# Antibody substitutions against a phenylalanine--tRNA ligase domain

The target was the FDX-ACB domain of the chloroplastic phenylalanine--tRNA ligase beta subunit from Gracilaria tenuistipitata var. liui.

Target sequence: SSYPSLTRDISLTVKNSCTISFIKARILSYENNLIESIEVFNYYKDKSINAFYNVGLRIVYRAHNRTLNYSDINRIDQEIDDLLNEYKL

Starting Fv, with heavy (HC) and light (LC) chains each numbered sequentially: VH: QVQLVQSGAEVKKPGASVKVSCKASGYTSTYVAIEWVRQAPRQGLEWMGEILLSGGNARLNQKFKDRVTMTRDTSTSTVYMELSSLRSEDTAVYYCARYNFRRGFDYWGQGTLVTVSS VL: DIVMTQTPLSLSVTPGQPASISCRSSQSLLGTSGKNFLYWYLHKPGQPPQLLIYEASNRASGVPDRFSGSGSGTDFTLKISRVEAEDVGVYYCMQGFRSPPTFGGGTKVEIK

Backbone model:
Amino acid sequence: SSYPSLTRDISLTVKNSCTISFIKARILSYENNLIESIEVFNYYKDKSINAFYNVGLRIVYRAHNRTLNYSDINRIDQEIDDLLNEYKL
Amino acid sequence: QVQLVQSGAEVKKPGASVKVSCKASGYTSTYVAIEWVRQAPRQGLEWMGEILLSGGNARLNQKFKDRVTMTRDTSTSTVYMELSSLRSEDTAVYYCARYNFRRGFDYWGQGTLVTVSS
Amino acid sequence: DIVMTQTPLSLSVTPGQPASISCRSSQSLLGTSGKNFLYWYLHKPGQPPQLLIYEASNRASGVPDRFSGSGSGTDFTLKISRVEAEDVGVYYCMQGFRSPPTFGGGTKVEIK
């Protein structure tokens, strides 16, 4: 698509038993029409703490047929935020 | 039409393992997640874990993590739940179900009775 | 884990009369989207659980309109306006807000 993208960055503290690939797949199972990519932009795990890690995810939204604006994705972004609560400590 | 068809009933001795299959068909998304839920006699429903069909990653209830393995075979659209070191309290009907973010566990398999007895 | 508490444990109902089942969660199930991640299931003997209500108040496909769900946050109710013989079974609430998903203890509904 030649239309511009919109991005949103999300920071999470996640249980070690849950992989980043699982989280990405769960987001895409909810919304895969407008999400172009989900990129890891930050990762941190304190070696002294075995229970969790910290990850930054960048969600890139793009439509194939028009330019998206903030209101187009606001509801989807809120629902993804709710979805991600399941994986937090 | 979404369908989840499970393998048949099993009788096992304590200490053995059981592997239950769940074949999924009729779905349109590559991001299908399959949940496993069990119900022991006269007890409620208990979530065991889930597996992504397309990627094979699993997320397990901490209660079972050391005894449960979940795998998948993409060529047959089948997921497996294996429970090891069986005890009599593992006697239950084991269900697979499809996850839907909005509707929860919206389609369920027929259930697989696993009986653990000496 | 979020604890789901159902009351009553059982109901014995005259056919055609209403029934009401309560479900309380130990934490709010209200998401930032304004939706409640609360589900109701009916489990009839010999059958798998059947989804009745999703997101606290929405009827699943094929579920009769005599079933209704309400509530928000931590307190939820399933109502059956006129109980019929086919409604017999054990009703469960479930939360899908925080891992692991957890179920209430169940409410057995019987016909008098």

All structures and binding outcomes described here were computed predictions, not measurements.

## Step 1

On a quick predictive pass, F to L at HC position 101 seemed binding-neutral, so the starting design remained the current lead. In CDR-H3, phenylalanine had rested against target Y30, E79 and L83. Leucine kept Y30 and L83, suggesting that the aromatic ring added little.

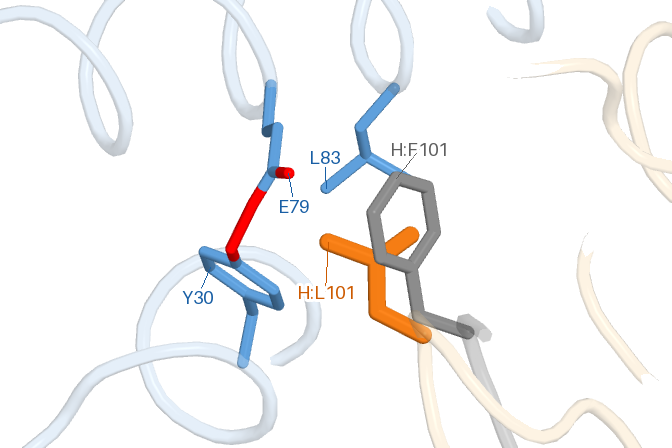
F to L at HC position 101, with the old side chain gray, the new one orange, and target Y30, E79 and L83 blue. Here and below, any dashes link polar atoms that lie close in one sampled model; the text follows the consensus of the predictions, so the two can differ.

## Step 2

G to D at HC position 55 and F to W at LC position 97, when placed in the current lead, shifted predicted binding favorably, and both were kept. In CDR-H2, aspartate hydrogen-bonded to target S21, where glycine had lacked a steady partner. In CDR-L3, tryptophan extended the packing from target N85 to D82, while its backbone hydrogen-bonded to N85 and E86. Either substitution could have supplied the gain.

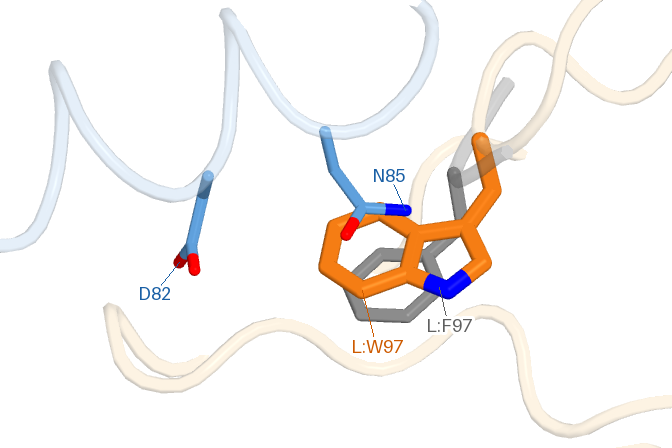
F to W at LC position 97, beside target D82 and N85.

## Step 3

For F to L at HC position 101 with R to W at LC position 98, the model predicted impaired binding, and neither was kept. HC L101 retained target Y30 and exchanged E31 for R26 and L83. LC R98 had hydrogen-bonded to the backbone of target K88 and L89, whereas tryptophan only grazed N85 and E86. Because leucine alone had earlier been neutral, losing the arginine was the likelier cause.

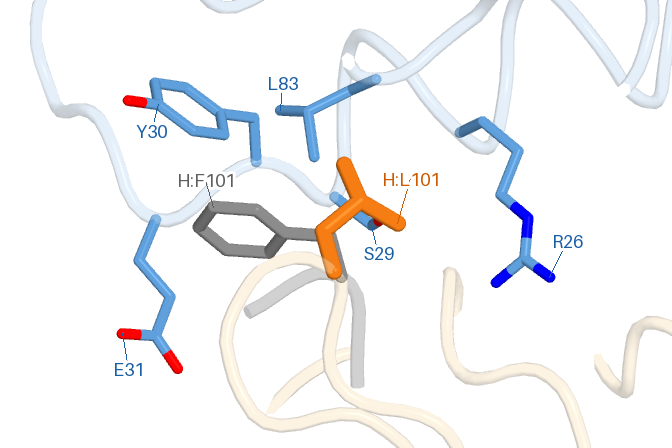
F to L at HC position 101, with target R26, Y30, E31 and L83.

## Step 4

In predicted binding, F to G at HC position 101 made the binder superior to the current lead, and it was adopted. Glycine gave up packing against target Y30 and E31, but neighboring HC R102 now settled against Y30. Removing the side chain may have given the loop room or flexibility to fit better.

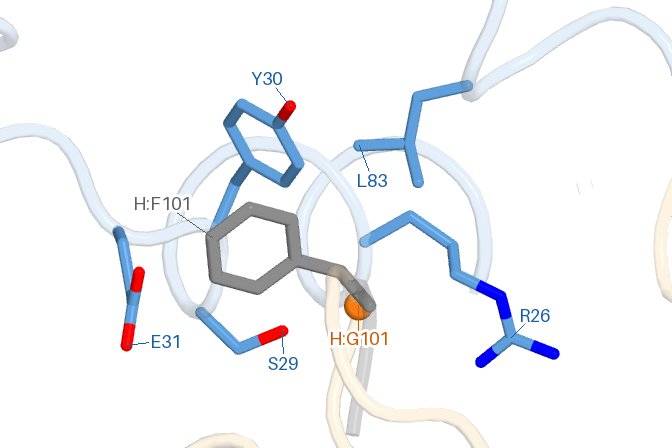
F to G at HC position 101, near target S29, Y30, E31 and L83.

## Step 5

At first look, S to Q at LC position 99 seemed neutral for modelled binding, so serine stayed. Serine had sat against target E86, while the longer glutamine merely brushed K15, E86 and Y87, apparently finding no firm partner for its amide.

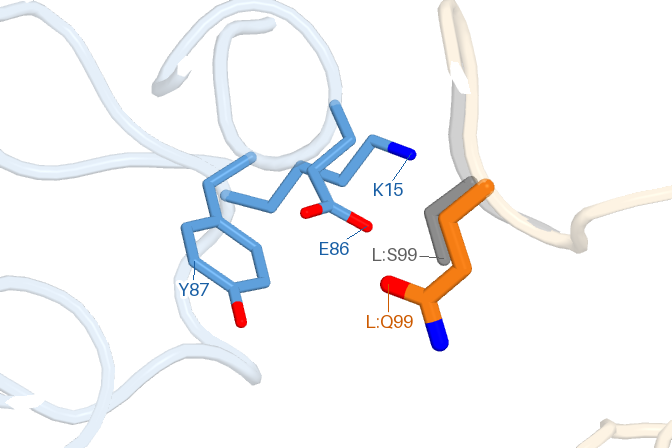
S to Q at LC position 99, near target K15, E86 and Y87.

## Step 6

Introducing G to D at HC position 101 and R to K at HC position 102 shifted predicted binding very unfavorably, and the pair was dropped. Aspartate formed a salt bridge with target K24, and lysine lay against target L28 instead of Y30. The binder moved, breaking the salt bridges from HC E50 to target R26 and from HC R103 to target E31. The new charge pairing apparently could not repay those losses.

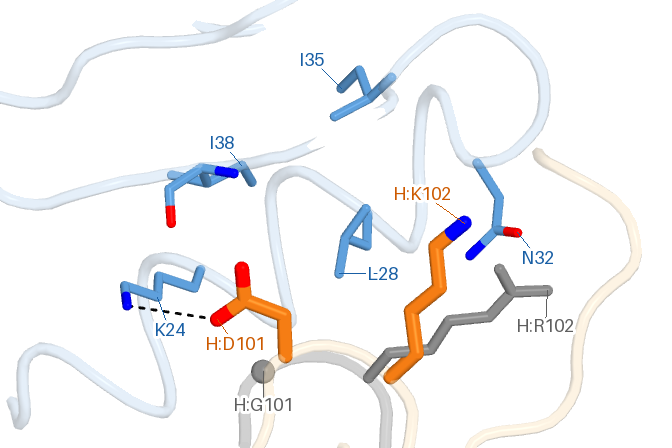
G to D at HC position 101 and R to K at HC position 102, with the old binder overlaid on the new pose near target K24 and L28.

## Step 7

Modelling E to L at HC position 50 with R to F at HC position 59 gave greatly impaired binding, so both were discarded. Leucine still met target F22 but could not replace glutamate's salt bridge to R26. Arginine had lain along target S17, C18, F22 and Y87, whereas phenylalanine scarcely reached S17 and Y87. The pose also changed, suggesting that this partly aromatic patch needed more than hydrophobic partners.

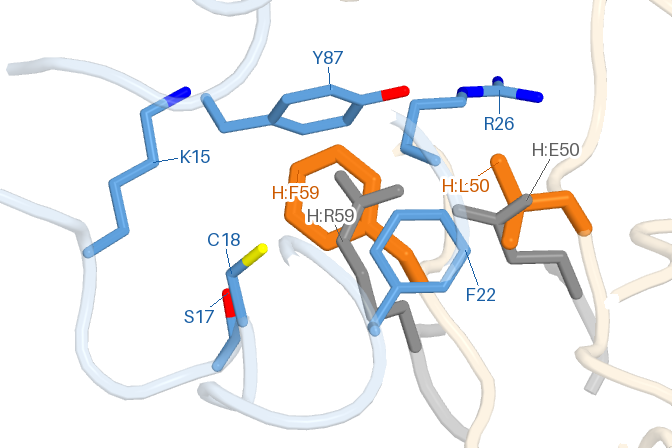
E to L at HC position 50 and R to F at HC position 59, with target S17, C18, F22, R26 and Y87.

## Step 8

With T to I at LC position 32 and G to L at LC position 96, the binder was expected to surpass the current lead, and both were carried forward. In CDR-L1, isoleucine lost threonine's side-chain hydrogen bond to target D82, kept the backbone one, and added packing against Q78 and D81. LC L96, like glycine, only skimmed target E86, although LC P101 now met that residue. Better packing or an indirect adjustment of CDR-L3 could have been responsible.

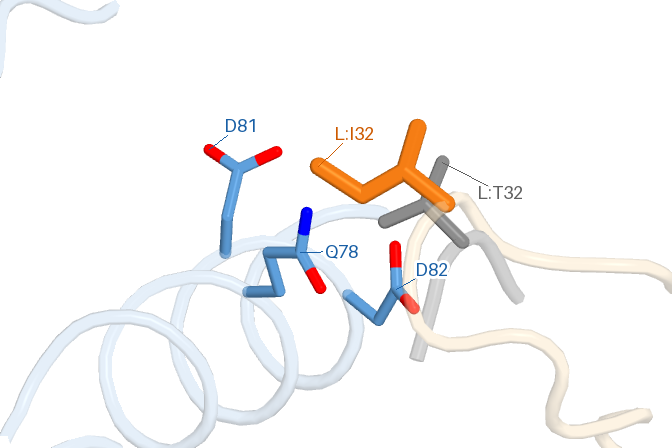
T to I at LC position 32, beside target Q78, D81 and D82.

## Step 9

A quick assessment of A to M at HC position 58 with R to K at HC position 59 suggested weaker predicted binding, and neither was retained. Methionine remained as peripheral as alanine. Lysine preserved contact with target F22 and Y87 but lost C18 and the salt bridge to E86, so positive charge alone may not have replaced arginine's reach.

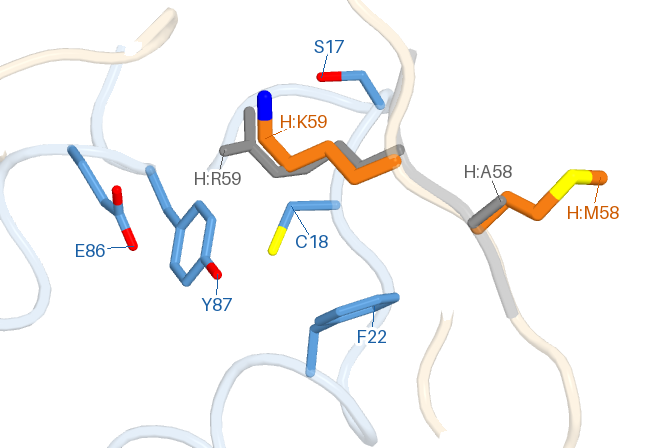
A to M at HC position 58 and R to K at HC position 59, with target C18, F22, E86 and Y87.

## Step 10

G to L at HC position 101 and I to L at LC position 32, once in the current lead, shifted computed binding sharply for the worse and were rejected. HC L101 restored bulk against target Y30 and L83, while HC Y99 lost its hydrogen bond to target R26. LC L32, branched differently from isoleucine, lost the packing against target Q78 and D81. Both substitutions may have contributed.

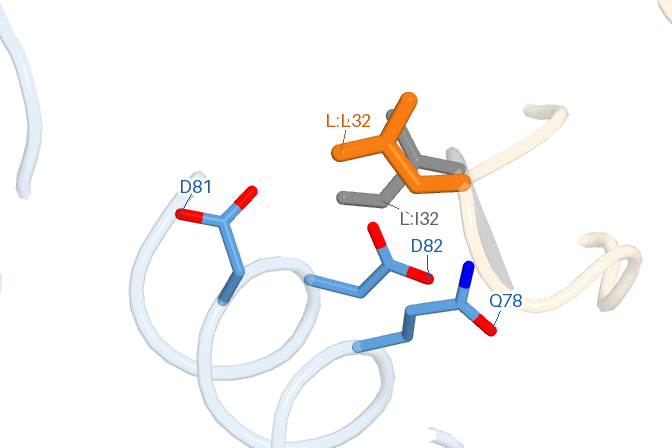
I to L at LC position 32, near target Q78, D81 and D82.

## Step 11

The prediction for G to E at LC position 31 with I to V at LC position 32 was severely impaired binding, and the current lead stood. The variant could not be placed reliably, so no new contacts explained the result. Glycine had been close to target D82, where a glutamate might have caused crowding or repulsion.

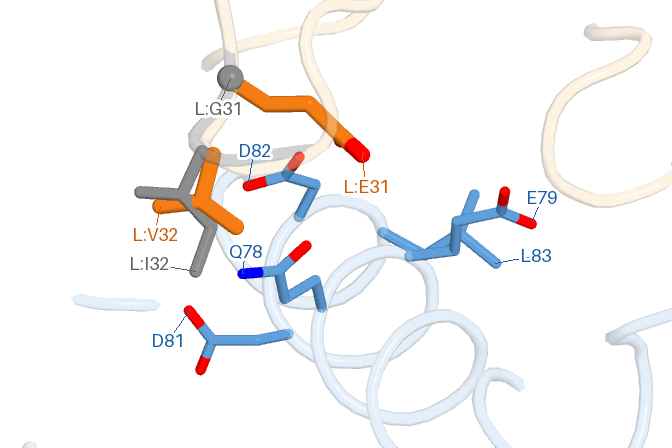
G to E at LC position 31 and I to V at LC position 32, overlaid on the earlier pose near target Q78, D81 and D82.

## Step 12

In modelled binding, R to H at LC position 98 left the binder on par with the current lead, and arginine stayed. Histidine lost the hydrogen bonds to the backbone of target N85, K88 and L89, but also removed a positive charge near K15. These effects may have offset each other. Arginine was thus replaceable here, and the loss in step 3 may have depended on introducing tryptophan.

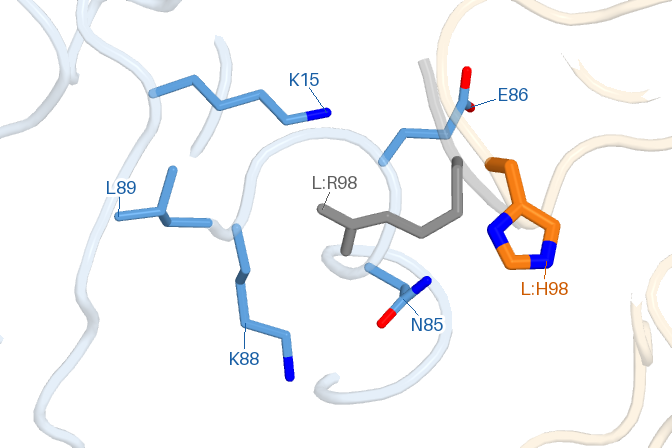
R to H at LC position 98, with target K15, N85, K88 and L89.

## Step 13

On a quick pass, S to R at LC position 33 seemed to hurt predicted binding badly, and it was dropped. Arginine gained a hydrogen bond to target Q78, but sacrificed serine's side-chain bond to D82 and approached the like-charged R75. A small hydroxyl probably suited this site better than a long cation.

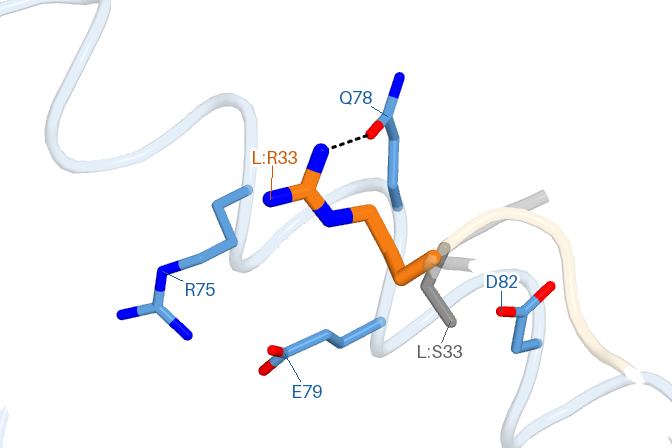
S to R at LC position 33, beside target R75, Q78, E79 and D82.

## Step 14

Placed in the current lead, S to R at LC position 99 shifted expected binding unfavorably and was not kept. Arginine formed a salt bridge with target E86 but came close to positively charged R26. The backbone hydrogen bonds from LC positions 97 and 99 to target E86 disappeared, which may have outweighed the new attraction.

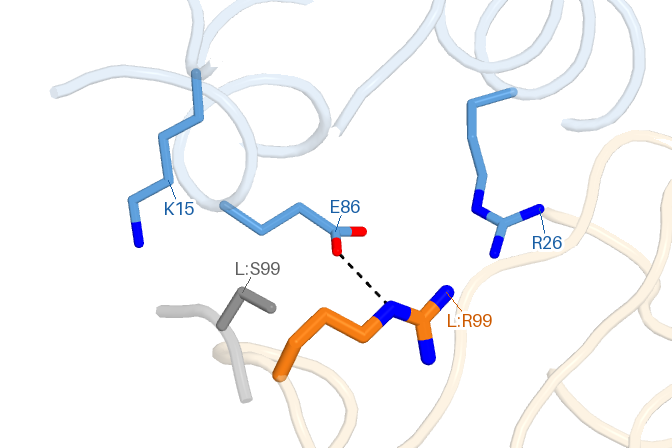
S to R at LC position 99, near target K15, R26 and E86.

## Step 15

For R to N at HC position 103 with W to Y at LC position 97, the model returned much poorer binding, and both were rejected. Neutral asparagine lost the salt bridge to target E31. Tyrosine hydrogen-bonded to target N85 but gave up the D82 packing and the backbone bond to E86. The costs of these substitutions could not be separated.

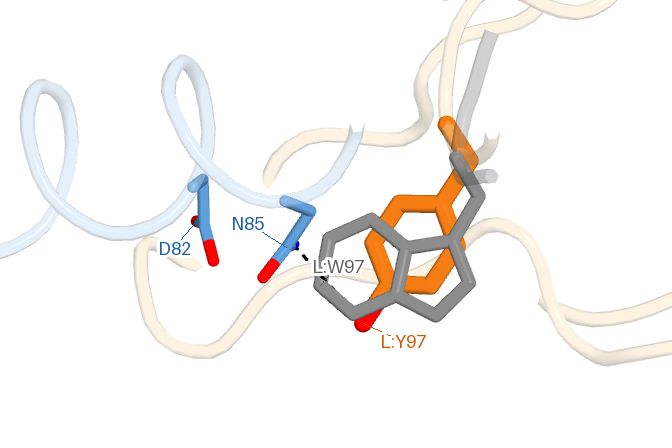
W to Y at LC position 97, beside target D82 and N85.

## Step 16

In computed binding, R to K at HC position 103 with F to Y at LC position 37 made the binder inferior to the current lead, so neither was adopted. Despite its charge, lysine did not maintain the salt bridge to target E31. Tyrosine added a hydrogen bond to target D82 but lost phenylalanine's hydrophobic contact with L83. Either loss could have mattered.

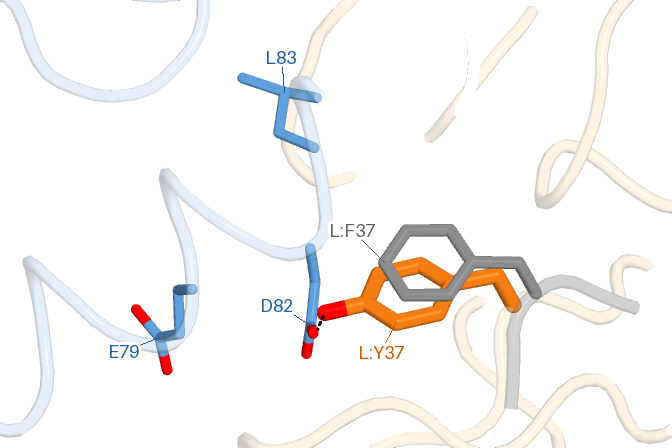
F to Y at LC position 37, with target E79, D82 and L83.

## Step 17

A brief look at Y to W at HC position 31 suggested unchanged predicted binding, and tyrosine stayed. In CDR-H1, the larger ring kept target A25 and L28 and also reached S29 and E31. Covering these polar residues apparently brought no net benefit.

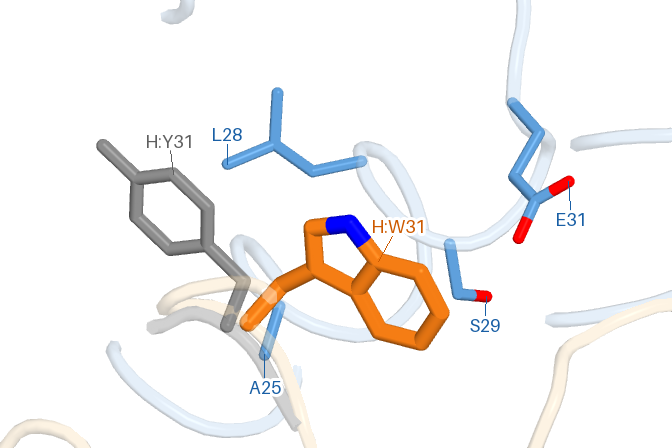
Y to W at HC position 31, near target A25, L28, S29 and E31.

## The final design and what the target favored

The best design came from step 8 and was predicted to bind far better than the start. It carried G to D at HC position 55, F to G at HC position 101, T to I at LC position 32, G to L at LC position 96 and F to W at LC position 97.

Final sequence: VH: QVQLVQSGAEVKKPGASVKVSCKASGYTSTYVAIEWVRQAPRQGLEWMGEILLSDGNARLNQKFKDRVTMTRDTSTSTVYMELSSLRSEDTAVYYCARYNGRRGFDYWGQGTLVTVSS VL: DIVMTQTPLSLSVTPGQPASISCRSSQSLLGISGKNFLYWYLHKPGQPPQLLIYEASNRASGVPDRFSGSGSGTDFTLKISRVEAEDVGVYYCMQLWRSPPTFGGGTKVEIK

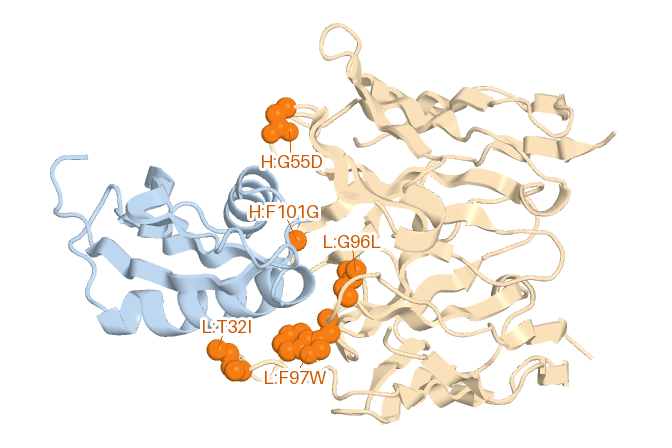
The final complex, with the target pale blue, the binder pale orange, and side chains differing from the start as orange spheres.

Around target S21 to E31, the predictions favored mixed chemistry: an aromatic at HC position 31, hydrophobic HC L52, and hydrogen-bonding HC D55, N57 and Y99. Glycine was preferred at HC position 101, followed by arginines meeting target Y30 and E31. Charged HC E50 and R59 both engaged target F22 and Y87.

Along target Q78 to E86, the favored set was beta-branched LC I32, small polar LC S33 and S99, and aromatic LC F37 and W97, supported by backbone hydrogen bonds. Several of these preferences rested on paired substitutions or on contacts alone.

The predictions argued against bulk at HC position 101 and arginine at LC positions 33 and 99. Less directly, they disfavored making HC positions 50 and 59 both hydrophobic, or replacing HC R59 or R103 even with lysine. New salt bridges did not help predicted binding when they came at the expense of established polar contacts.